Client: Which surface of the target, a YdhG-like domain-containing protein, does this nanobody cover?

Target: MNKKVLEYINKQKPSQKEIIERLRDIILRTYPDIEEELKMGVPWYEGKYYIVGLKDHVNLGFSIEGLSEEEKKLFEGTGKTMKHIKIFSPEEINEEKIVKLLKVVRKV

Starting nanobody: EVQLVESGGGLVQPGRSLTLSCAASGFTVSDSMMGWYRQAPGKQRELVAAIFDRDSGYADSVKGRFTISRDNAKNSIYLQMNSLRPEDTALYYCAALGPSRLTEYWGQGTQVTVSS

Predicted structure:
């Protein structure tokens, strides 16, 4: 239980808080032993994932290092080592898709 | 080696503007998560603004007044601070995640003092 991560979540706007809580829950249920830290002011998971609340959406960030060019197409953004998916509302959360993306990144 | 060098701090009157600069070496700013933090006397260090890929985020206390930006050609990030208030007085730090994303790197800080 990471108190700094909980403080971060509790400061978010209500709609973003719900999205972030559900994404965090999916990560922790998928990998119960994953290390969770607050770095650069946002939740990080073993340097592979991050969650950040932004003006009108939440980004779930992913390390794309070691992925094939085809696998990188699953993600958004222009980063060379990190990409993300954007989630604008709780209704957009697709747990099966998110778990798939988590596993693609973890396997490398 | 990763190095972060802040500049642009100073003494300014309330309502005025300042621009802080952070020059980075040892990594490419376009590939990094970077941000500005501040620590006022007797308070904990707090996030002011951060860049995450192509998006930015701000502390509630500075939204609408401060703007973080990136200049890839100069390998630098900036903090434009408008409508400064006395409560913005703090030591401002530039920070970045290292290549492994497990290590935070910090500059030495640049002082901003807002006083009449």
């Amino acid at each position: 239980m990471n108190k700094k991560v909980l403080e971060y979540i509790n400061k978010q706007k209500p709609s973003q808080k719900e999205i972030i809580e559900r994404l965090r829950d999916i990560i922790l249920r998928t990998y119960p032993d994953i290390e969770e830290e607050l770095k650069m002011g946002v939740p990080w998971y073993e340097g592979k994932y991050y969650i950040v609340g932004l003006k009108d959406h939440v980004n779930l960030g992913f390390s794309i290092e070691g992925l094939s060019e085809e696998e990188k197409k699953l993600f958004e953004g222009t980063g060379k080592t990190m990409k993300h998916i954007k989630i604008f509302s709780p209704e957009e959360i697709n747990e099966e898709k998110i778990v798939k993306l988590l596993k693609v990144v973890r396997k490398v | 080696e990763v190095q972060l060098v802040e500049s642009g701090g100073g003494l300014v009157q309330p309502g005025r503007s300042l621009t802080l600069s952070c020059a980075a070496s040892g990594f490419t700013v376009s590939d990094s998560m970077m941000g500005w933090y501040r620590q006022a006397p007797g308070k904990q260090r707090e996030l002011v603004a951060a860049i995450f890929d192509r998006d930015s985020g701000y502390a509630d206390s500075v939204k609408g007044r401060f703007t973080i930006s990136r200049d890839n050609a100069k390998n630098s990030i900036y903090l434009q601070m408008n409508s400064l208030r006395p409560e913005d007085t703090a030591l401002y730090y530039c920070a970045a995640l290292g290549p492994s994303r497990l290590t935070e790197y910090w500059g030495q800080g640049t002082q901003v003092t807002v006083s009449s």

Consultant: It covers several strands and their adjoining loops. The target offers a hydrophobic patch of Met40, Val42, Trp44, Tyr50 and Val52, along with polar residues such as Lys39, Glu65 and His84. The structures and effects I describe come from a prediction model, so real binding may differ. Numbering is sequential along each chain, with no antibody scheme.

Client: What does L97K do in the binder's CDR3?

Consultant: Leu97 rests against the target's Lys39, Met40 and Trp44. The mutation is predicted to weaken binding greatly, so the parent sequence keeps leucine. The model cannot place this variant reliably, but burying a charge beside methionine and tryptophan is probably costly.

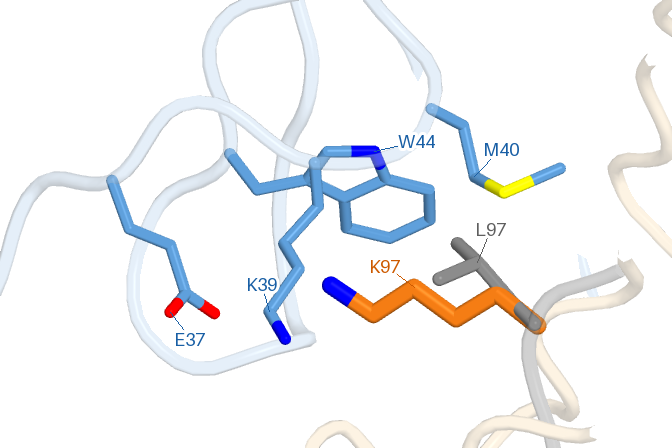
L97K near target Lys39, Met40 and Trp44, with the old side chain gray, the new one orange and target residues blue. The close-ups each come from a single predicted structure, whose polar contacts are dashed; the description keeps to bonds found in a majority of the models.

Client: What about D31N together with L97G?

Consultant: Asp31, in CDR1, contacts target Lys80, and Leu97 has the partners just described. This variant is far less likely to bind, by the model, and is dropped. No dependable complex emerges. Losing the leucine side chain could leave a cavity, though the two mutations cannot be judged separately.

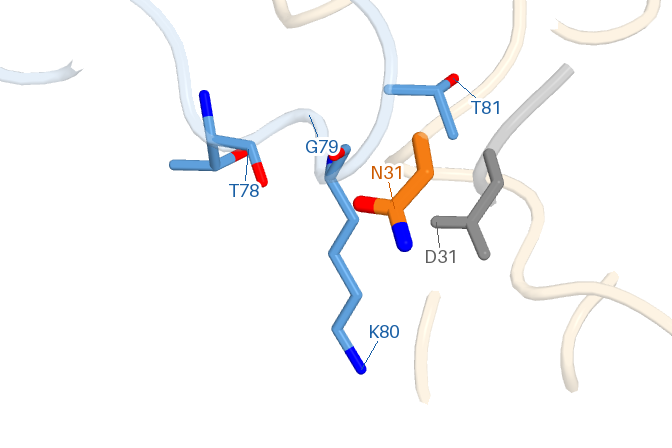
D31N beside target Thr78, Gly79, Lys80 and Thr81.

Client: And an aromatic side chain, with L97W?

Consultant: Tryptophan replaces the same leucine against target Met40 and Trp44. It is computed to be highly unfavorable, and Leu97 stays. There is no trustworthy structure to inspect, but the ring may be too large, which suggests that fit matters here as well as hydrophobicity.

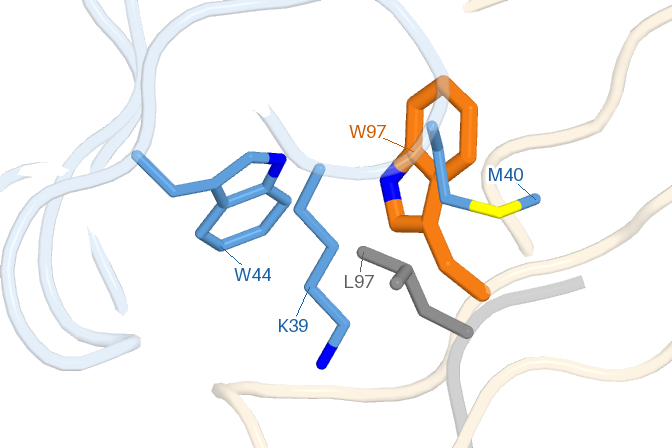
L97W with target Lys39, Met40 and Trp44.

Client: How does R54E fare in CDR2?

Consultant: Arg54 lies against target Thr78. Reversing its charge is predicted to strengthen binding, and R54E enters the parent sequence. Glu54 contacts target His84 and forms a salt bridge with Lys86, while the binder's framework Leu47 now reaches target Met40. An acid plausibly suits this lysine-bearing edge better than another positive charge does.

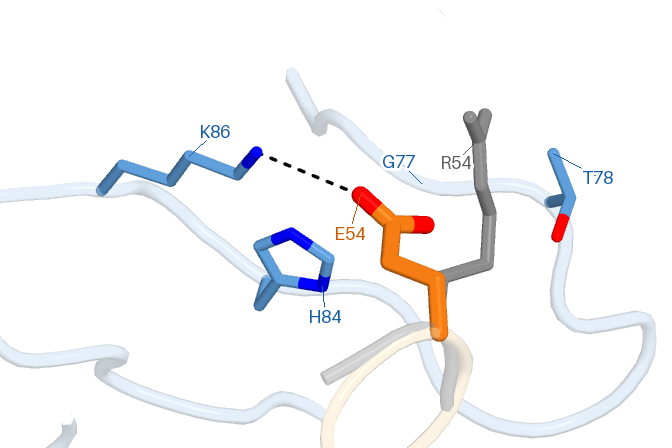
R54E near target Thr78, His84 and Lys86.

Client: What happens with L102T?

Consultant: Leu102, in CDR3, touches target Glu46 and hydrogen bonds to Lys39 through its own backbone. Predicted binding is about the same, so the mutation is not kept. Threonine loses the Glu46 contact but retains the hydrogen bond, suggesting that the main chain does the useful work.

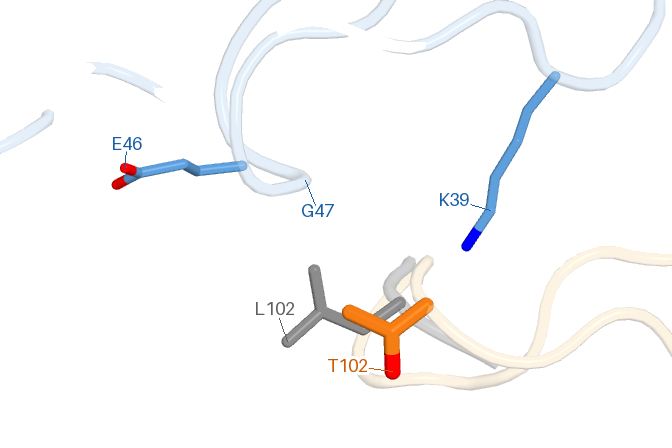
L102T beside target Lys39, Glu46 and Gly47.

Client: Suppose the new glutamate becomes glutamine, E54Q?

Consultant: Glu54 sits against target His84 and pairs with Lys86. The neutral amide is computed to be unfavorable, so glutamate remains. Gln54 hydrogen bonds to target Thr78 instead. Elsewhere, binder Leu47 loses target Met40, binder Met33 gains target Val42, and binder Lys63 approaches the like-charged target Lys13. Since both arginine and glutamine do worse, the negative charge seems to help in this parent sequence.

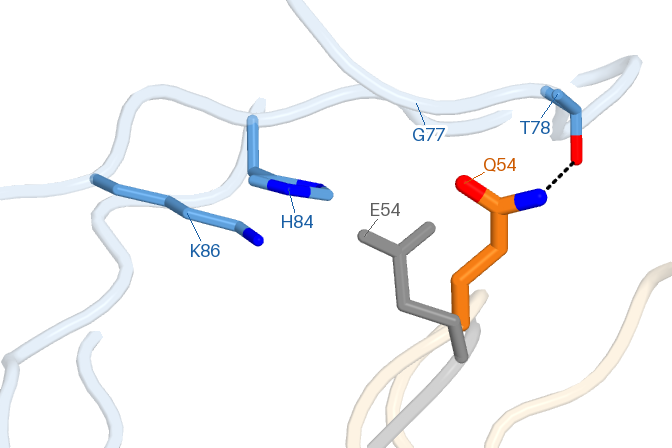
E54Q with target Thr78, His84 and Lys86.

Client: What does M33V do in CDR1?

Consultant: Met33 lies on the target's Met40, Trp44 and Tyr50. The variant is about as likely to bind, by the model, and the parent sequence stands. Valine keeps Met40 and Trp44 but loses Tyr50, and binder Phe52 gains contact with Met40 and Trp44, perhaps compensating. Binder Asp53 also leaves target His84, and the Glu54 salt bridge disappears.

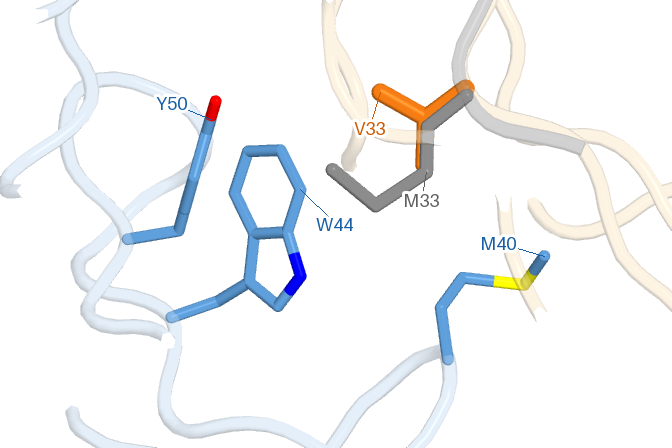
M33V against target Met40, Trp44 and Tyr50.

Client: And G57I, in CDR2?

Consultant: Gly57 has no consistent contact with the target. Isoleucine is computed to be favorable and joins R54E in the parent sequence. It only grazes the target's Met40 to Val42 and Val52 to Leu54. Binder Phe52 gains target Met40, while Asp53 loses target His84 and Glu54 loses its bridge to Lys86. Extra hydrophobic cover or a stiffer backbone might help, but such light contacts do not settle the reason.

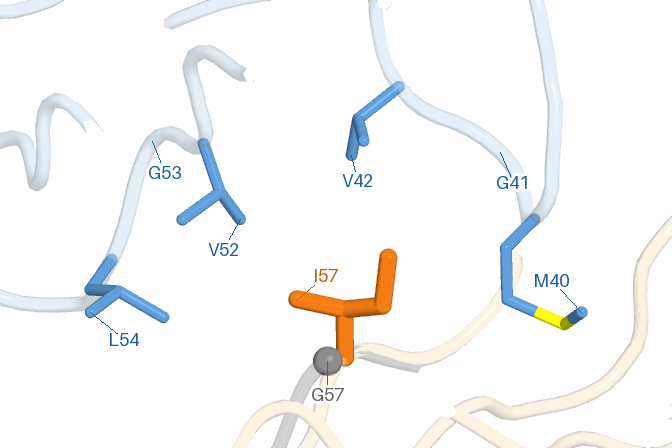
G57I near target Met40, Val42, Val52 and Leu54.

Client: What comes of pairing M34D with A96M?

Consultant: Met34 in CDR1 and Ala96 in CDR3 each just brush target Met40. Together the mutations are computed to be neutral, and neither is retained. Both new residues remain at the fringe of Met40, so their side chains probably point away from the interface.

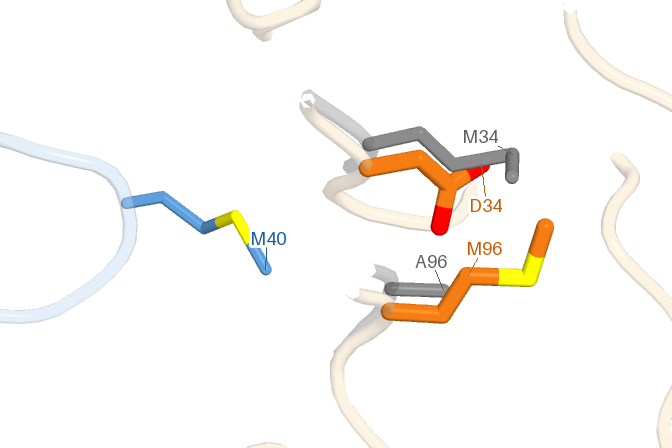
M34D and A96M with target Met40.

Client: How about G35I?

Consultant: Gly35, in CDR1, makes only glancing contact with target Met40. The model makes this variant much less likely to bind, and glycine stays. It finds no convincing arrangement of the two proteins. My inference is that glycine leaves room for Met40, which a bulky side chain would take away.

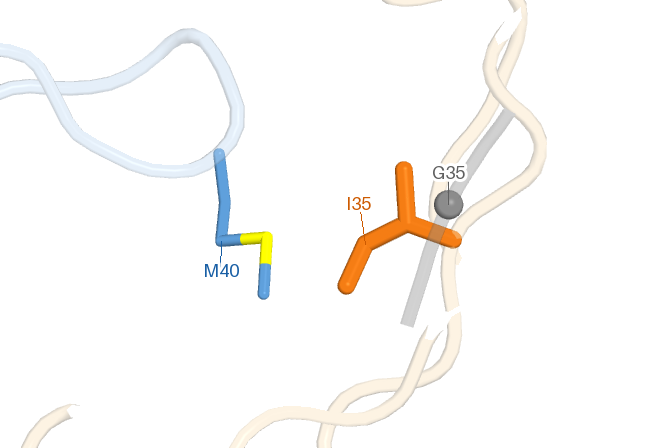
G35I beside target Met40.

Client: And G35L combined with R101F?

Consultant: Gly35 borders target Met40, while Arg101 in CDR3 has many target partners. It lies against Trp44, Gly47 and Met82, hydrogen bonds to Ser63 and the Gly47 backbone, and forms a salt bridge with Glu65. Its own backbone bonds to Lys39. Binding is predicted to weaken sharply, and both mutations are discarded. No reliable complex is available to examine. Leucine may crowd Met40, and phenylalanine cannot supply arginine's polar side-chain bonds, but the blame cannot be divided.

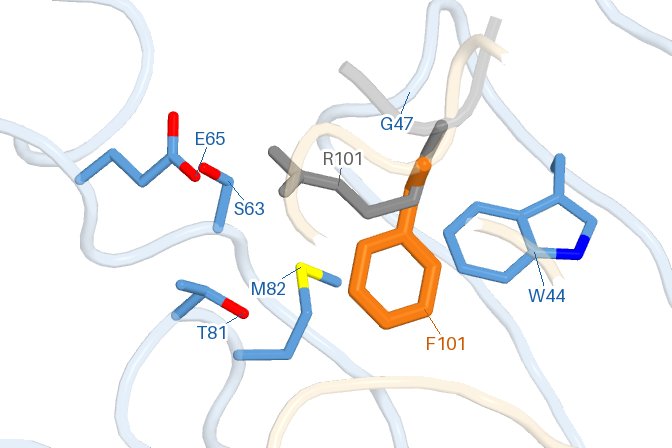
R101F among target Trp44, Ser63, Glu65 and Met82.

Client: What if M33V comes with L102I?

Consultant: Met33 now touches target Trp44, Tyr50 and Met82, while Leu102 meets Glu46 and Lys39. The pair leaves predicted binding essentially unchanged and is not adopted. Val33 contacts target Met40 and Trp44, and Ile102 keeps the backbone bond to Lys39. Binder Asp31 and Arg101 gain target Thr81, but Arg101 loses its bonds to Gly47 and Ser63, and binder Phe52 loses Met40. These exchanges may roughly cancel.

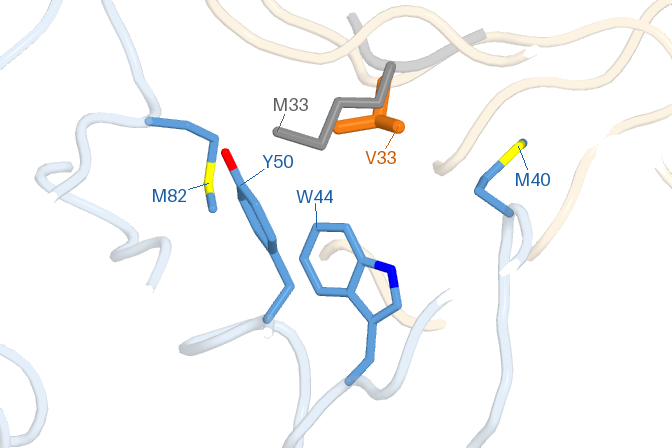
M33V with target Met40, Trp44, Tyr50 and Met82.

Client: What do F52I and D53E do together?

Consultant: In CDR2, Phe52 rests on target Met40, Val42 and Tyr50, whereas Asp53 only skims Gly77 to Gly79 and His84. This variant is more likely to bind, by the model, and both mutations enter the parent sequence. Ile52 keeps just Tyr50. Glu53 lies against target Tyr50, Met82 and Lys83, and hydrogen bonds to Tyr50, His84 and the Lys83 backbone. Its extra methylene may bring those partners within reach, although neither mutation is assessed alone.

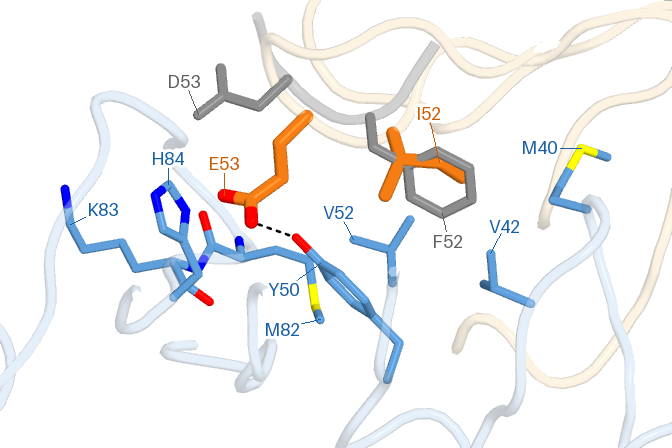
F52I and D53E near target Tyr50, Met82, Lys83 and His84.

Client: How does R101K compare?

Consultant: Arg101 still spans target Trp44, Gly47 and Met82, with polar links that include Ser63 and Glu65. Lysine makes little difference to computed binding, so arginine stays. Lys101 preserves the packing and the backbone bond to target Lys39, but trades arginine's other polar links for a hydrogen bond to Thr81. Binder Glu53 also loses its bond to target Lys83. A long, positive side chain may matter more than the exact bonds.

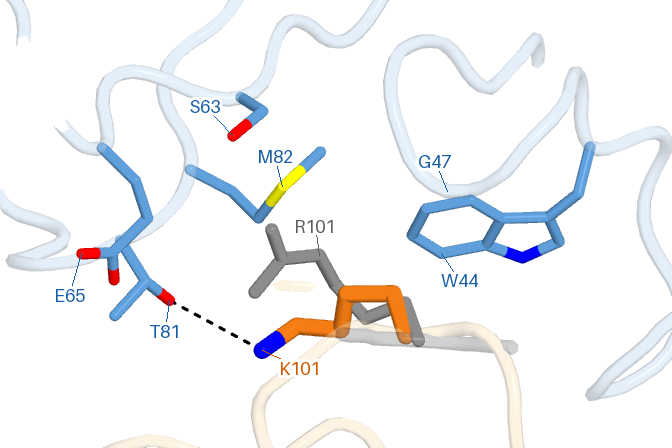
R101K among target Trp44, Glu65, Thr81 and Met82.

Client: What about E104W in CDR3?

Consultant: Glu104 leans on target Lys39. The mutation is predicted neither to strengthen nor to weaken binding appreciably, and is left out. Tryptophan touches both Lys39 and Met40, and binder Ile57 gains target Gly41, but Glu53 loses its bond to the target's Lys83 backbone. The added contact apparently brings no net benefit.

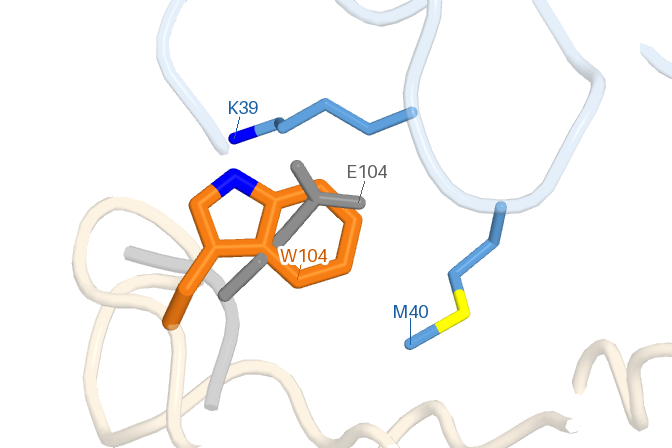
E104W beside target Lys39 and Met40.

Client: And P99K?

Consultant: Pro99, also in CDR3, scarcely reaches target Glu65. The change is computed to be roughly neutral, and proline remains. Lysine is just as marginal a neighbor and forms no salt bridge, so merely placing opposite charges nearby seems insufficient.

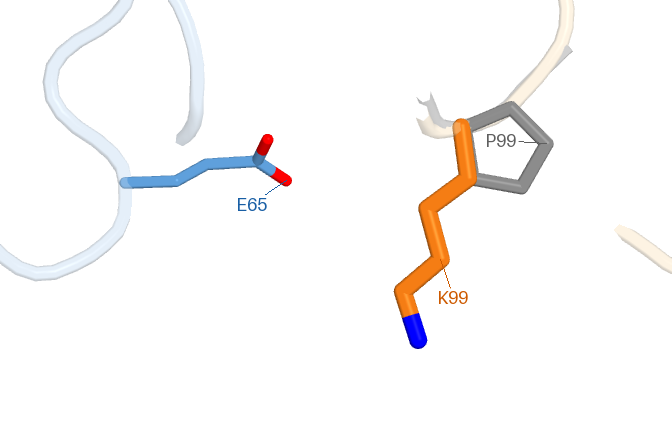
P99K near target Glu65.

Client: Which design comes out best overall?

Consultant: The one carrying F52I, D53E, R54E and G57I. By the model, it is far more likely to bind than the starting nanobody, and its interface is predicted with confidence.

Its sequence is: EVQLVESGGGLVQPGRSLTLSCAASGFTVSDSMMGWYRQAPGKQRELVAAIIEEDSIYADSVKGRFTISRDNAKNSIYLQMNSLRPEDTALYYCAALGPSRLTEYWGQGTQVTVSS

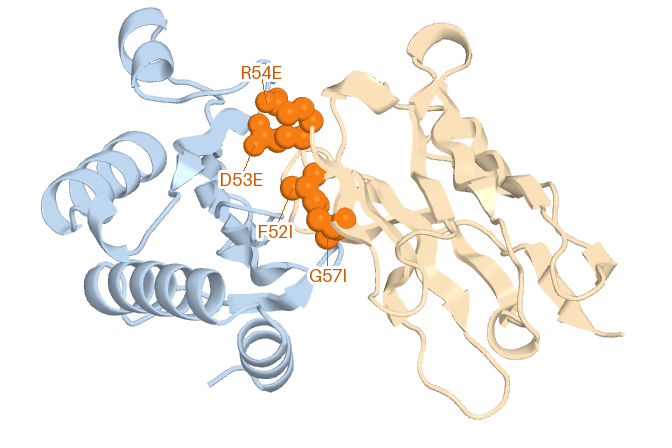
The whole final complex, with the target pale blue, the binder pale orange and side chains that differ from the start as orange spheres.

Client: So what does this target want from a binder?

Consultant: The predictions favor a close hydrophobic fit around target Met40 and Trp44. Binder Leu97 touches both, and Tyr37, Leu47 and Ala50 gather around Met40, with Tyr37 also hydrogen bonding to its backbone. Gly35 appears to leave the necessary space. At binder position 101, a long, positive side chain suits the surface by target Trp44 and Met82, while the backbones of 101 and 102 hold target Lys39.

In CDR2, the predictions favor isoleucine at 57 and Ile52 paired with Glu53, which reaches target Tyr50, Lys83 and His84. Glutamate is favored at 54 too, although its salt bridge does not persist in the final design. Binder positions 33, 99, 102 and 104 tolerate the replacements tried, without gain. What the predictions say to avoid is lysine or tryptophan at 97, probably glycine there as well, and bulk at 35.